Student: The target is sophorolipid acetyltransferase from Starmerella bombicola: MVVNSSKDPQNKGMTPRKEIDQEMVSWAKKNLKNTPGNENYEKMVSGVPYNPYDPDLMFRALATSEKVREFNTIASESRTFESNHAAYIKKVEILKDTFGQTKDIVWLTAPFSVDFGFNISVGEHFYANFNVCFLDSAPIIFGDEVIVGPNTTFVTATHPISPEKRARRIVYALPIKVGNNVWIGANVTVLPGVTIGDGSTIAAGAVVREDVPPRTVVGGVPARILKHIPEEDPDEAEGEELEFLLPVEMNVNTANQKV

The starting nanobody, numbered sequentially along its chain, is: QVQLQESGGGLVQPGGSLRLSCIASGRTLDDFIMGWFRQVPGKERTFVSGIIWIDGDTYYVNSVKGRFTISRDRAKNTVYLQMNSLKPEDTAVYYCAAIDMFTREGYWGQGTQVTVSS

The predicted pose of the binder on its target:
Amino acid sequence: MVVNSSKDPQNKGMTPRKEIDQEMVSWAKKNLKNTPGNENYEKMVSGVPYNPYDPDLMFRALATSEKVREFNTIASESRTFESNHAAYIKKVEILKDTFGQTKDIVWLTAPFSVDFGFNISVGEHFYANFNVCFLDSAPIIFGDEVIVGPNTTFVTATHPISPEKRARRIVYALPIKVGNNVWIGANVTVLPGVTIGDGSTIAAGAVVREDVPPRTVVGGVPARILKHIPEEDPDEAEGEELEFLLPVEMNVNTANQKV
Amino acid sequence: QVQLQESGGGLVQPGGSLRLSCIASGRTLDDFIMGWFRQVPGKERTFVSGIIWIDGDTYYVNSVKGRFTISRDRAKNTVYLQMNSLKPEDTAVYYCAAIDMFTREGYWGQGTQVTVSS
Repeated sequence: MVVNSSKDPQNKGMTPRKEIDQEMVSWAKKNLKNTPGNENYEKMVSGVPYNPYDPDLMFRALATSEKVREFNTIASESRTFESNHAAYIKKVEILKDTFGQTKDIVWLTAPFSVDFGFNISVGEHFYANFNVCFLDSAPIIFGDEVIVGPNTTFVTATHPISPEKRARRIVYALPIKVGNNVWIGANVTVLPGVTIGDGSTIAAGAVVREDVPPRTVVGGVPARILKHIPEEDPDEAEGEELEFLLPVEMNVNTANQKV
Repeated sequence: QVQLQESGGGLVQPGGSLRLSCIASGRTLDDFIMGWFRQVPGKERTFVSGIIWIDGDTYYVNSVKGRFTISRDRAKNTVYLQMNSLKPEDTAVYYCAAIDMFTREGYWGQGTQVTVSS
């Protein structure tokens, strides 16, 4: 692993922060629901070492795990259109209740895993395939029109690489930000503190440890730039455009095939 | 399995005091976080106070800091909530809760009513 010096002022992903990020705290308090209202939460979202065993935090995590278990086990009772649609609506309601912020159209194919849920913010038309894992000790923020392939993990929680510092139980978290119109492939790992720019594609199997510029394809372990995506004139773009309809009109299998 | 039994609720005037108790049985509590929650009819349970069993570190929601004190007696497997300077908005059913820090398995008591009324 190539690691920047701990003395580099711009190597923020490798060291815990010492001060509360008031802008992130303000944003989280304004935009995310069901968050703890204490100093420990402010540390969590700021990249400052925090207590992962705070009782308020732990009991919220328990409540979230119960919601996620329900989502992951819902099945259509009679396999009719009405029964399938009812199961779909209930799952969407659970997602909106679990995530800190959502818009109108949100979907995940079960199962999924989270730590807390309240630090996840998704934009409009967020779609993720099965086995996506969100370690949301710090905010994981997605823009609009994001597609996530199966078995992909977003990791905000981290520890110092120094064994001496880990023996002191230092835990901190750095937020992940994903822009608009991003496609994240299957089996991707996004590491703490990464920002993925608008319009970018993350190839399947990638480990993303550094920021991804807008309109860029990255891939590999560690991920590297593979190509840049040029702007296209919408009037000259080829292919058939499929519109997403209201949930009752949506074919779930067709929606998953876009990935 | 952990079983939790609360006691100590009742009716009290504003400014008064109550002490809630929660006796735990079934397992040792060394890996547990214990807590108190409260619930007003028609609303969700909300966190009041917590204590990490092994080291005794305590936590409070801001609205009760300075008025409520959580404590534990390791020999009796009991958690207490001393509630002083009670206000009408403290009226609720109070629940004892436990969560295993590692497995995240959670347990709840049956609740005890606290009513603060003149």

Where do they meet?

Tutor: The site includes the target's helical residues E39, N40, P55, D56, M58, F59 and L62, and its loop residues G37, N38, N51, Y53 and D54. Every structure and binding outcome here is computed, and none is measured. Both chains have a residue 59, so watch whose is meant.

Student: What does I33V/M34V/Y59F do to the nanobody?

Tutor: It is predicted to strengthen binding and becomes the incumbent, the design to beat. In CDR1, the smaller V33 keeps target P55 and M58 but loses Y53, which binder I52 picks up. Position 34 has no steady contact either way. In CDR2, F59 still lies against target D54 and P55, giving up tyrosine's hydrogen bond to N51. This design cannot separate the three effects.

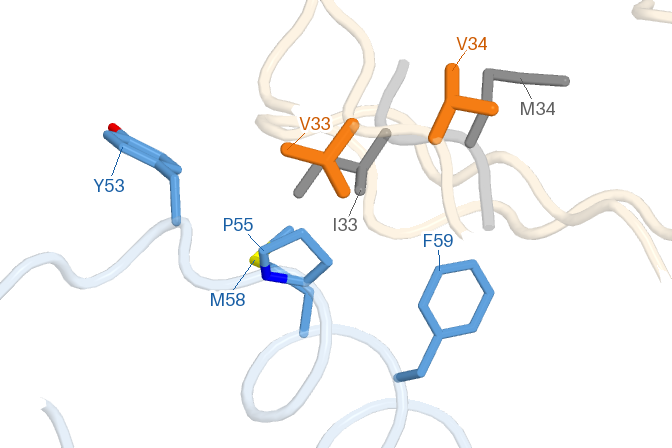
I33V/M34V, with old side chains gray, new ones orange, and target Y53, P55, M58 and F59 blue. Here and below, any dashes link polar atoms that lie close in one sampled model; a bond that most other predictions lack is treated as absent in the text.

Student: What about G50S/G106D?

Tutor: That is a much poorer predicted binder, with no reliable docking. G50 in CDR2 only grazes target P55, and G106 in CDR3 grazes L62. Either new side chain could crowd its surroundings or restrict the backbone.

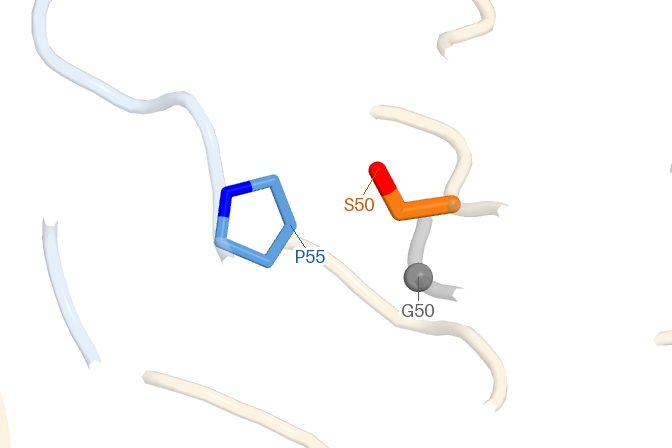
G50S beside target P55.

Student: And V33F?

Tutor: It is predicted to be very harmful, and the complex becomes uncertain. Valine fits against target P55 and M58, where a phenyl ring is probably too bulky.

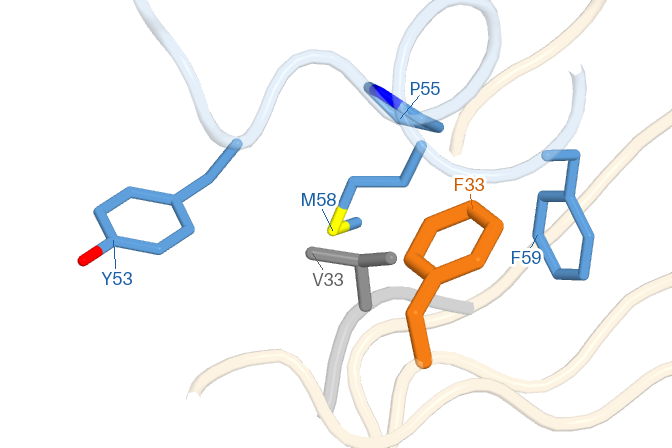
V33F with target Y53, P55, M58 and F59.

Student: How does V33K/A97P fare?

Tutor: It is predicted to weaken binding sharply, leaving no trustworthy pose. Lysine would bring a charge to nonpolar target P55 and M58. Proline could distort the base of CDR3, where A97 touches target F59. Either might be responsible.

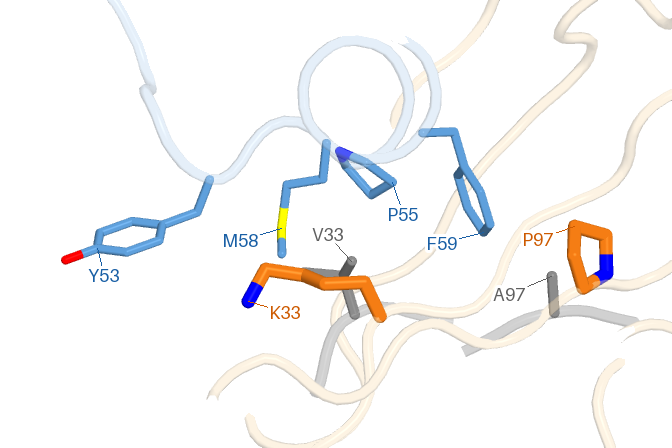
V33K/A97P with target Y53, P55, M58 and F59.

Student: Suppose the binder takes F59H/F102A.

Tutor: Predicted binding weakens. H59 still meets target D54 and P55, and binder I52 gains P55, while A102 in CDR3 loses phenylalanine's faint touch on target Y53. The smaller, more polar histidine may cover the proline less well, though the changes aren't separated.

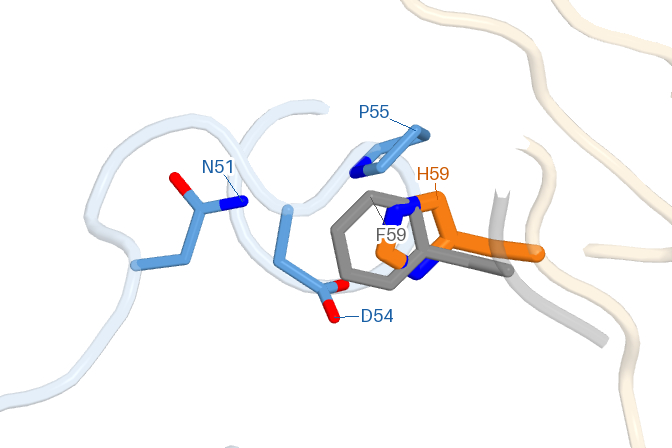
F59H with target N51, D54 and P55.

Student: What about F59Y alone?

Tutor: It is predicted to be harmful. Tyrosine keeps target D54 and P55 and restores the hydrogen bond to N51, so the contacts don't explain the loss. Perhaps that bond fails to repay the cost of stripping water from the hydroxyl.

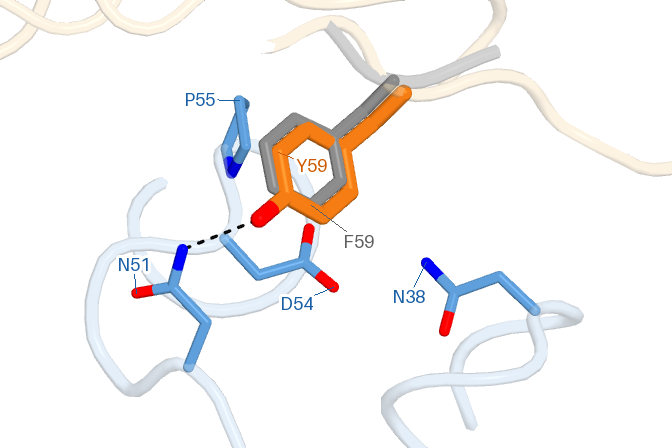
F59Y with target N38, N51, D54 and P55.

Student: And G50N/A98S/I99F?

Tutor: This is a far poorer predicted binder, without a dependable pose. In CDR3, I99 nestles against target M58, F59 and L62, where a rigid ring may not fit. But position 50 also grows beside target P55, and A98, which brushes target F59, turns polar, so the cause is unresolved.

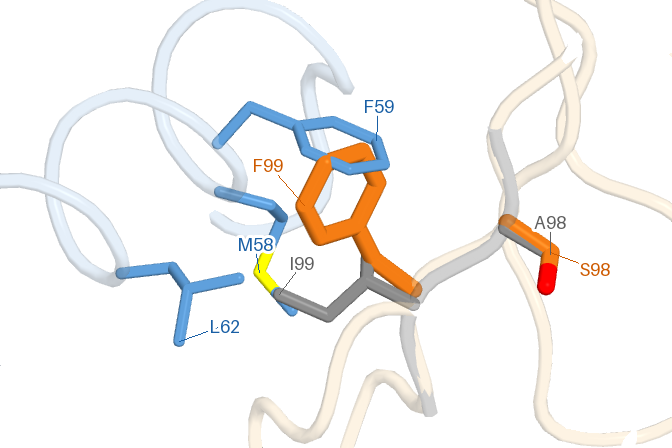
I99F/A98S laid onto the incumbent's pose, with target M58, F59 and L62.

Student: What does G106D do by itself?

Tutor: It is predicted to be helpful, and this design is the new incumbent. Where glycine only skims target L62, aspartate rests against it. Leucine offers no charge partner, so any gain presumably comes from added contact or a steadier loop. This also points to G50S as the trouble in the earlier pair.

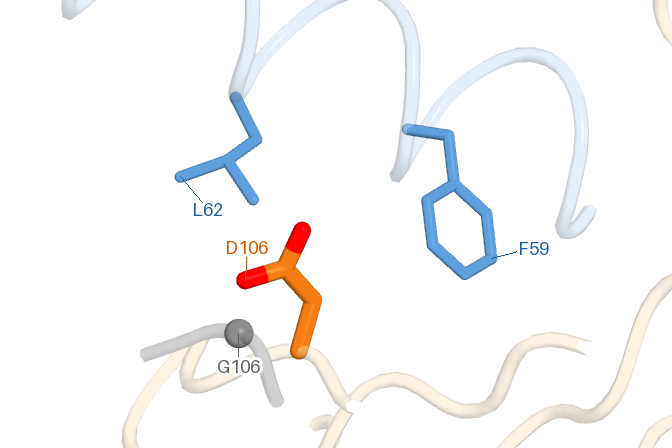
G106D with target F59 and L62.

Student: How about I99L/F102L?

Tutor: It is a better predicted binder and takes over as incumbent. L99 keeps target M58 and F59 but lets go of L62, and binder V61 loses target G37. Position 102 has no steady contact before or after. The contacts don't account for the gain. Leucine's branching may suit position 99, but F102L could contribute too.

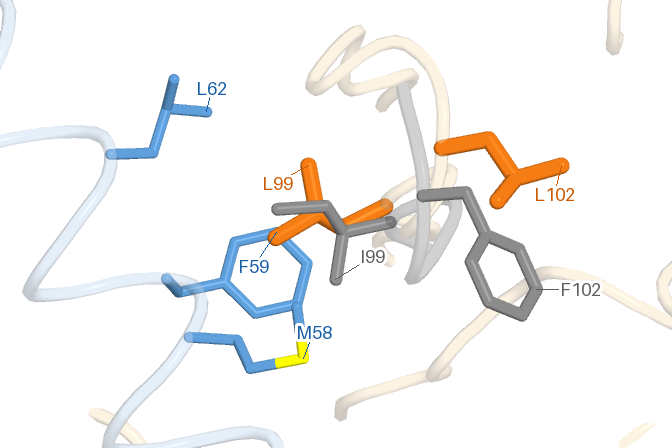
I99L/F102L with target M58, F59 and L62.

Student: And R104P, also in CDR3?

Tutor: That is predicted to weaken binding. Both residues merely brush target L62, but other contacts shift. Binder A97 and L99 lose target F59 and binder I52 loses Y53, while V33 gains Y53 and L99 gains P55. Proline may reshape the loop and pull it off the target's phenylalanine.

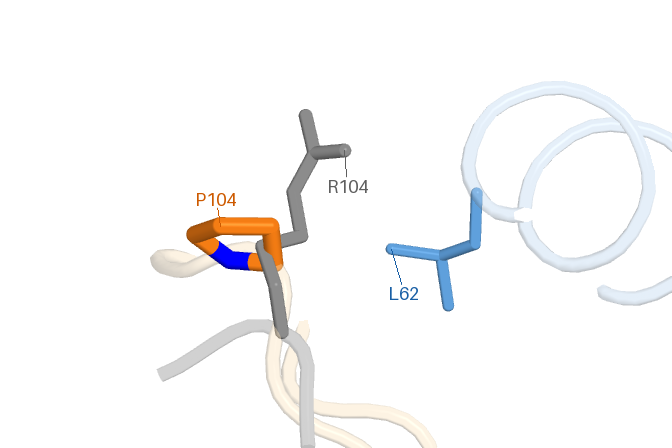
R104P beside target L62.

Student: What happens with F59R on the binder?

Tutor: Predicted binding falls steeply, and no convincing complex emerges. The incumbent's ring lies against target N51, D54 and P55. Arginine might pair with D54 in principle, but a flexible, charged chain seems a poor substitute for that flat, nonpolar face.

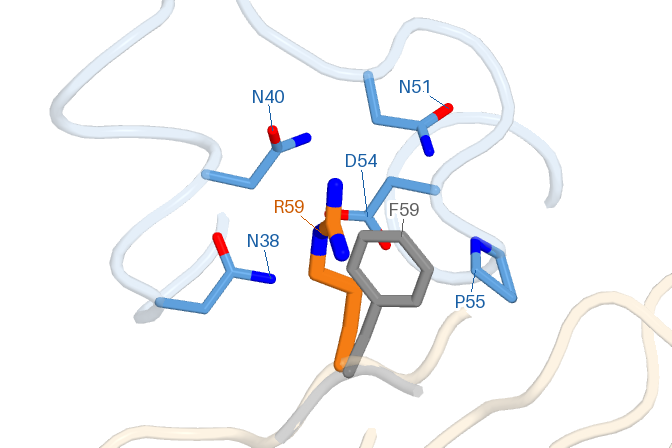
F59R laid onto the incumbent's pose, with target N38, N40, N51, D54 and P55.

Student: And D57M/F59L/D106K?

Tutor: The combination is predicted to be very harmful, with no settled docking. It removes a CDR2 aspartate that grazes target N51, takes the ring off N51, D54 and P55, and reverses the charge beside L62. Any of these could matter.

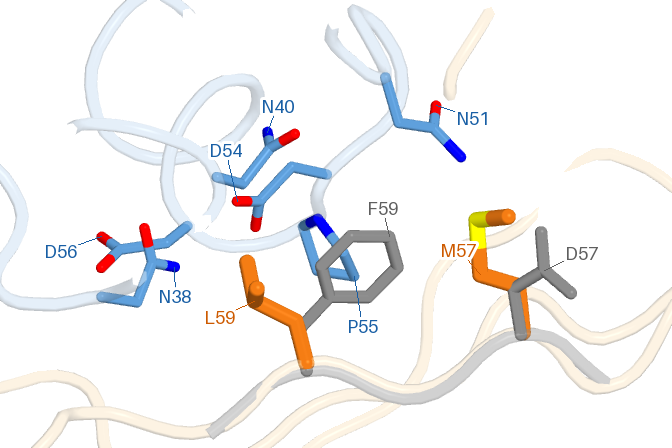
F59L/D57M laid onto the incumbent's pose, with target N38, N40, N51, D54, P55 and D56.

Student: How does I52G/F59Y/L99I compare?

Tutor: It is a much poorer predicted binder, and its pose is unreliable. Glycine removes the CDR2 side chain that leans on target Y53. The hydroxyl also returns near N51, and isoleucine returns beside target M58 and F59. Uncovering Y53 is a plausible cost, but it isn't isolated.

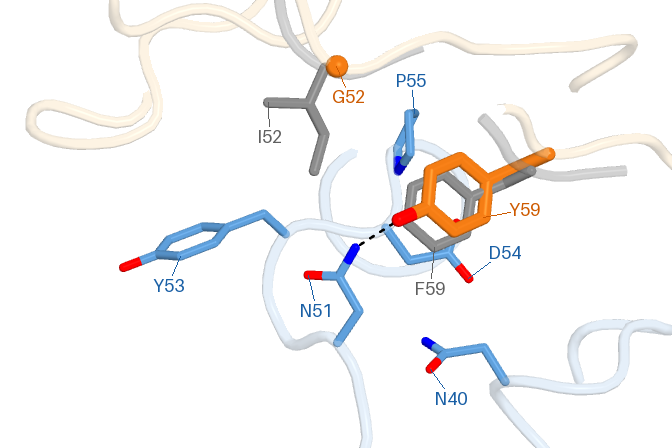
F59Y/I52G with target N40, N51, Y53, D54 and P55.

Student: What of F59Y/L99V?

Tutor: It is predicted to weaken binding greatly. Y59 keeps target D54 and P55, adds N40 and hydrogen-bonds to N51. V99 touches L62 as well as target M58 and F59. More contacts evidently need not mean a better fit. Tyrosine has already cost something alone, and the shorter valine may fill its space less well.

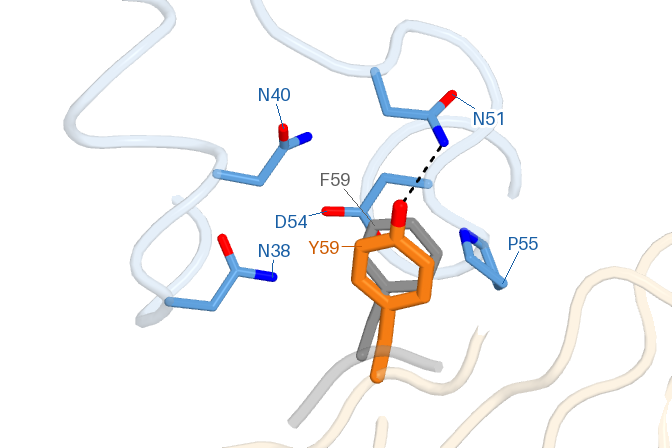
F59Y with target N38, N40, N51, D54 and P55.

Student: And F59L alone?

Tutor: It is predicted to be very harmful, leaving the docking uncertain. Leucine is nonpolar but lacks the ring's broad face against target N51, D54 and P55, so shape seems to matter too. This change could by itself explain the result for D57M/F59L/D106K.

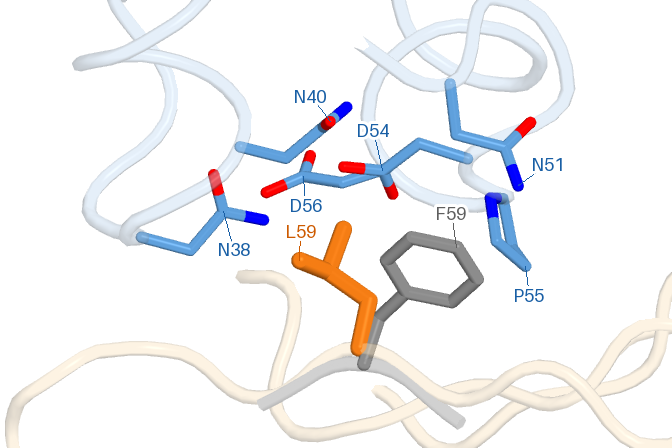
F59L laid onto the incumbent's pose, with target N38, N40, N51, D54, P55 and D56.

Student: Which design comes out best overall?

Tutor: The incumbent carrying I33V/M34V/Y59F/I99L/F102L/G106D, a far better predicted binder than the start, with a confidently modelled interface: QVQLQESGGGLVQPGGSLRLSCIASGRTLDDFVVGWFRQVPGKERTFVSGIIWIDGDTFYVNSVKGRFTISRDRAKNTVYLQMNSLKPEDTAVYYCAALDMLTREDYWGQGTQVTVSS

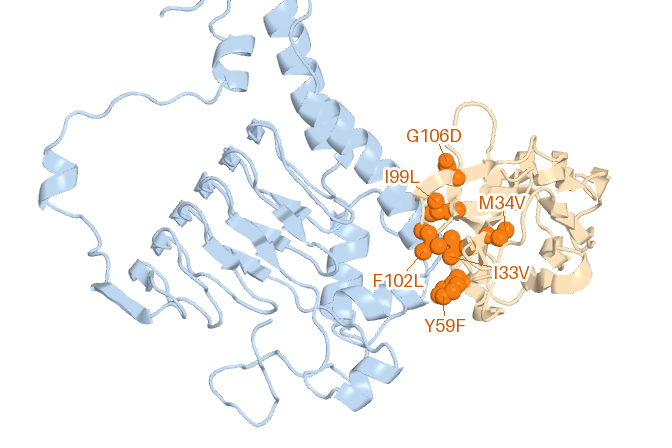
The whole final complex, with the target pale blue, the binder pale orange, and side chains that differ from the start as orange spheres.

Student: So what does this target want from a binder?

Tutor: The predictions favor closely fitted, mostly nonpolar cover for its Y53, P55, M58, F59 and L62. At binder position 59 they favor phenylalanine, on target N51, D54 and P55, over tyrosine, leucine or arginine, and possibly histidine. Aspartate beats glycine at 106, beside L62. Compact V33 on P55 and M58, and L99 on target M58 and F59, belong to the best design, though neither is tested alone.

Around them, binder I52 and M101 cover Y53, while binder F37, A97 and W108 meet target F59, and binder F47 lies on P55 and D56. At the rim, the framework's K65 forms a salt bridge with target E39, and its N62 makes a backbone hydrogen bond with target G37.

The predictions argue against a bulky ring at 33, proline at 104 and probably anything larger than glycine at 50. They also discourage adding a hydroxyl at 59 just to gain a hydrogen bond.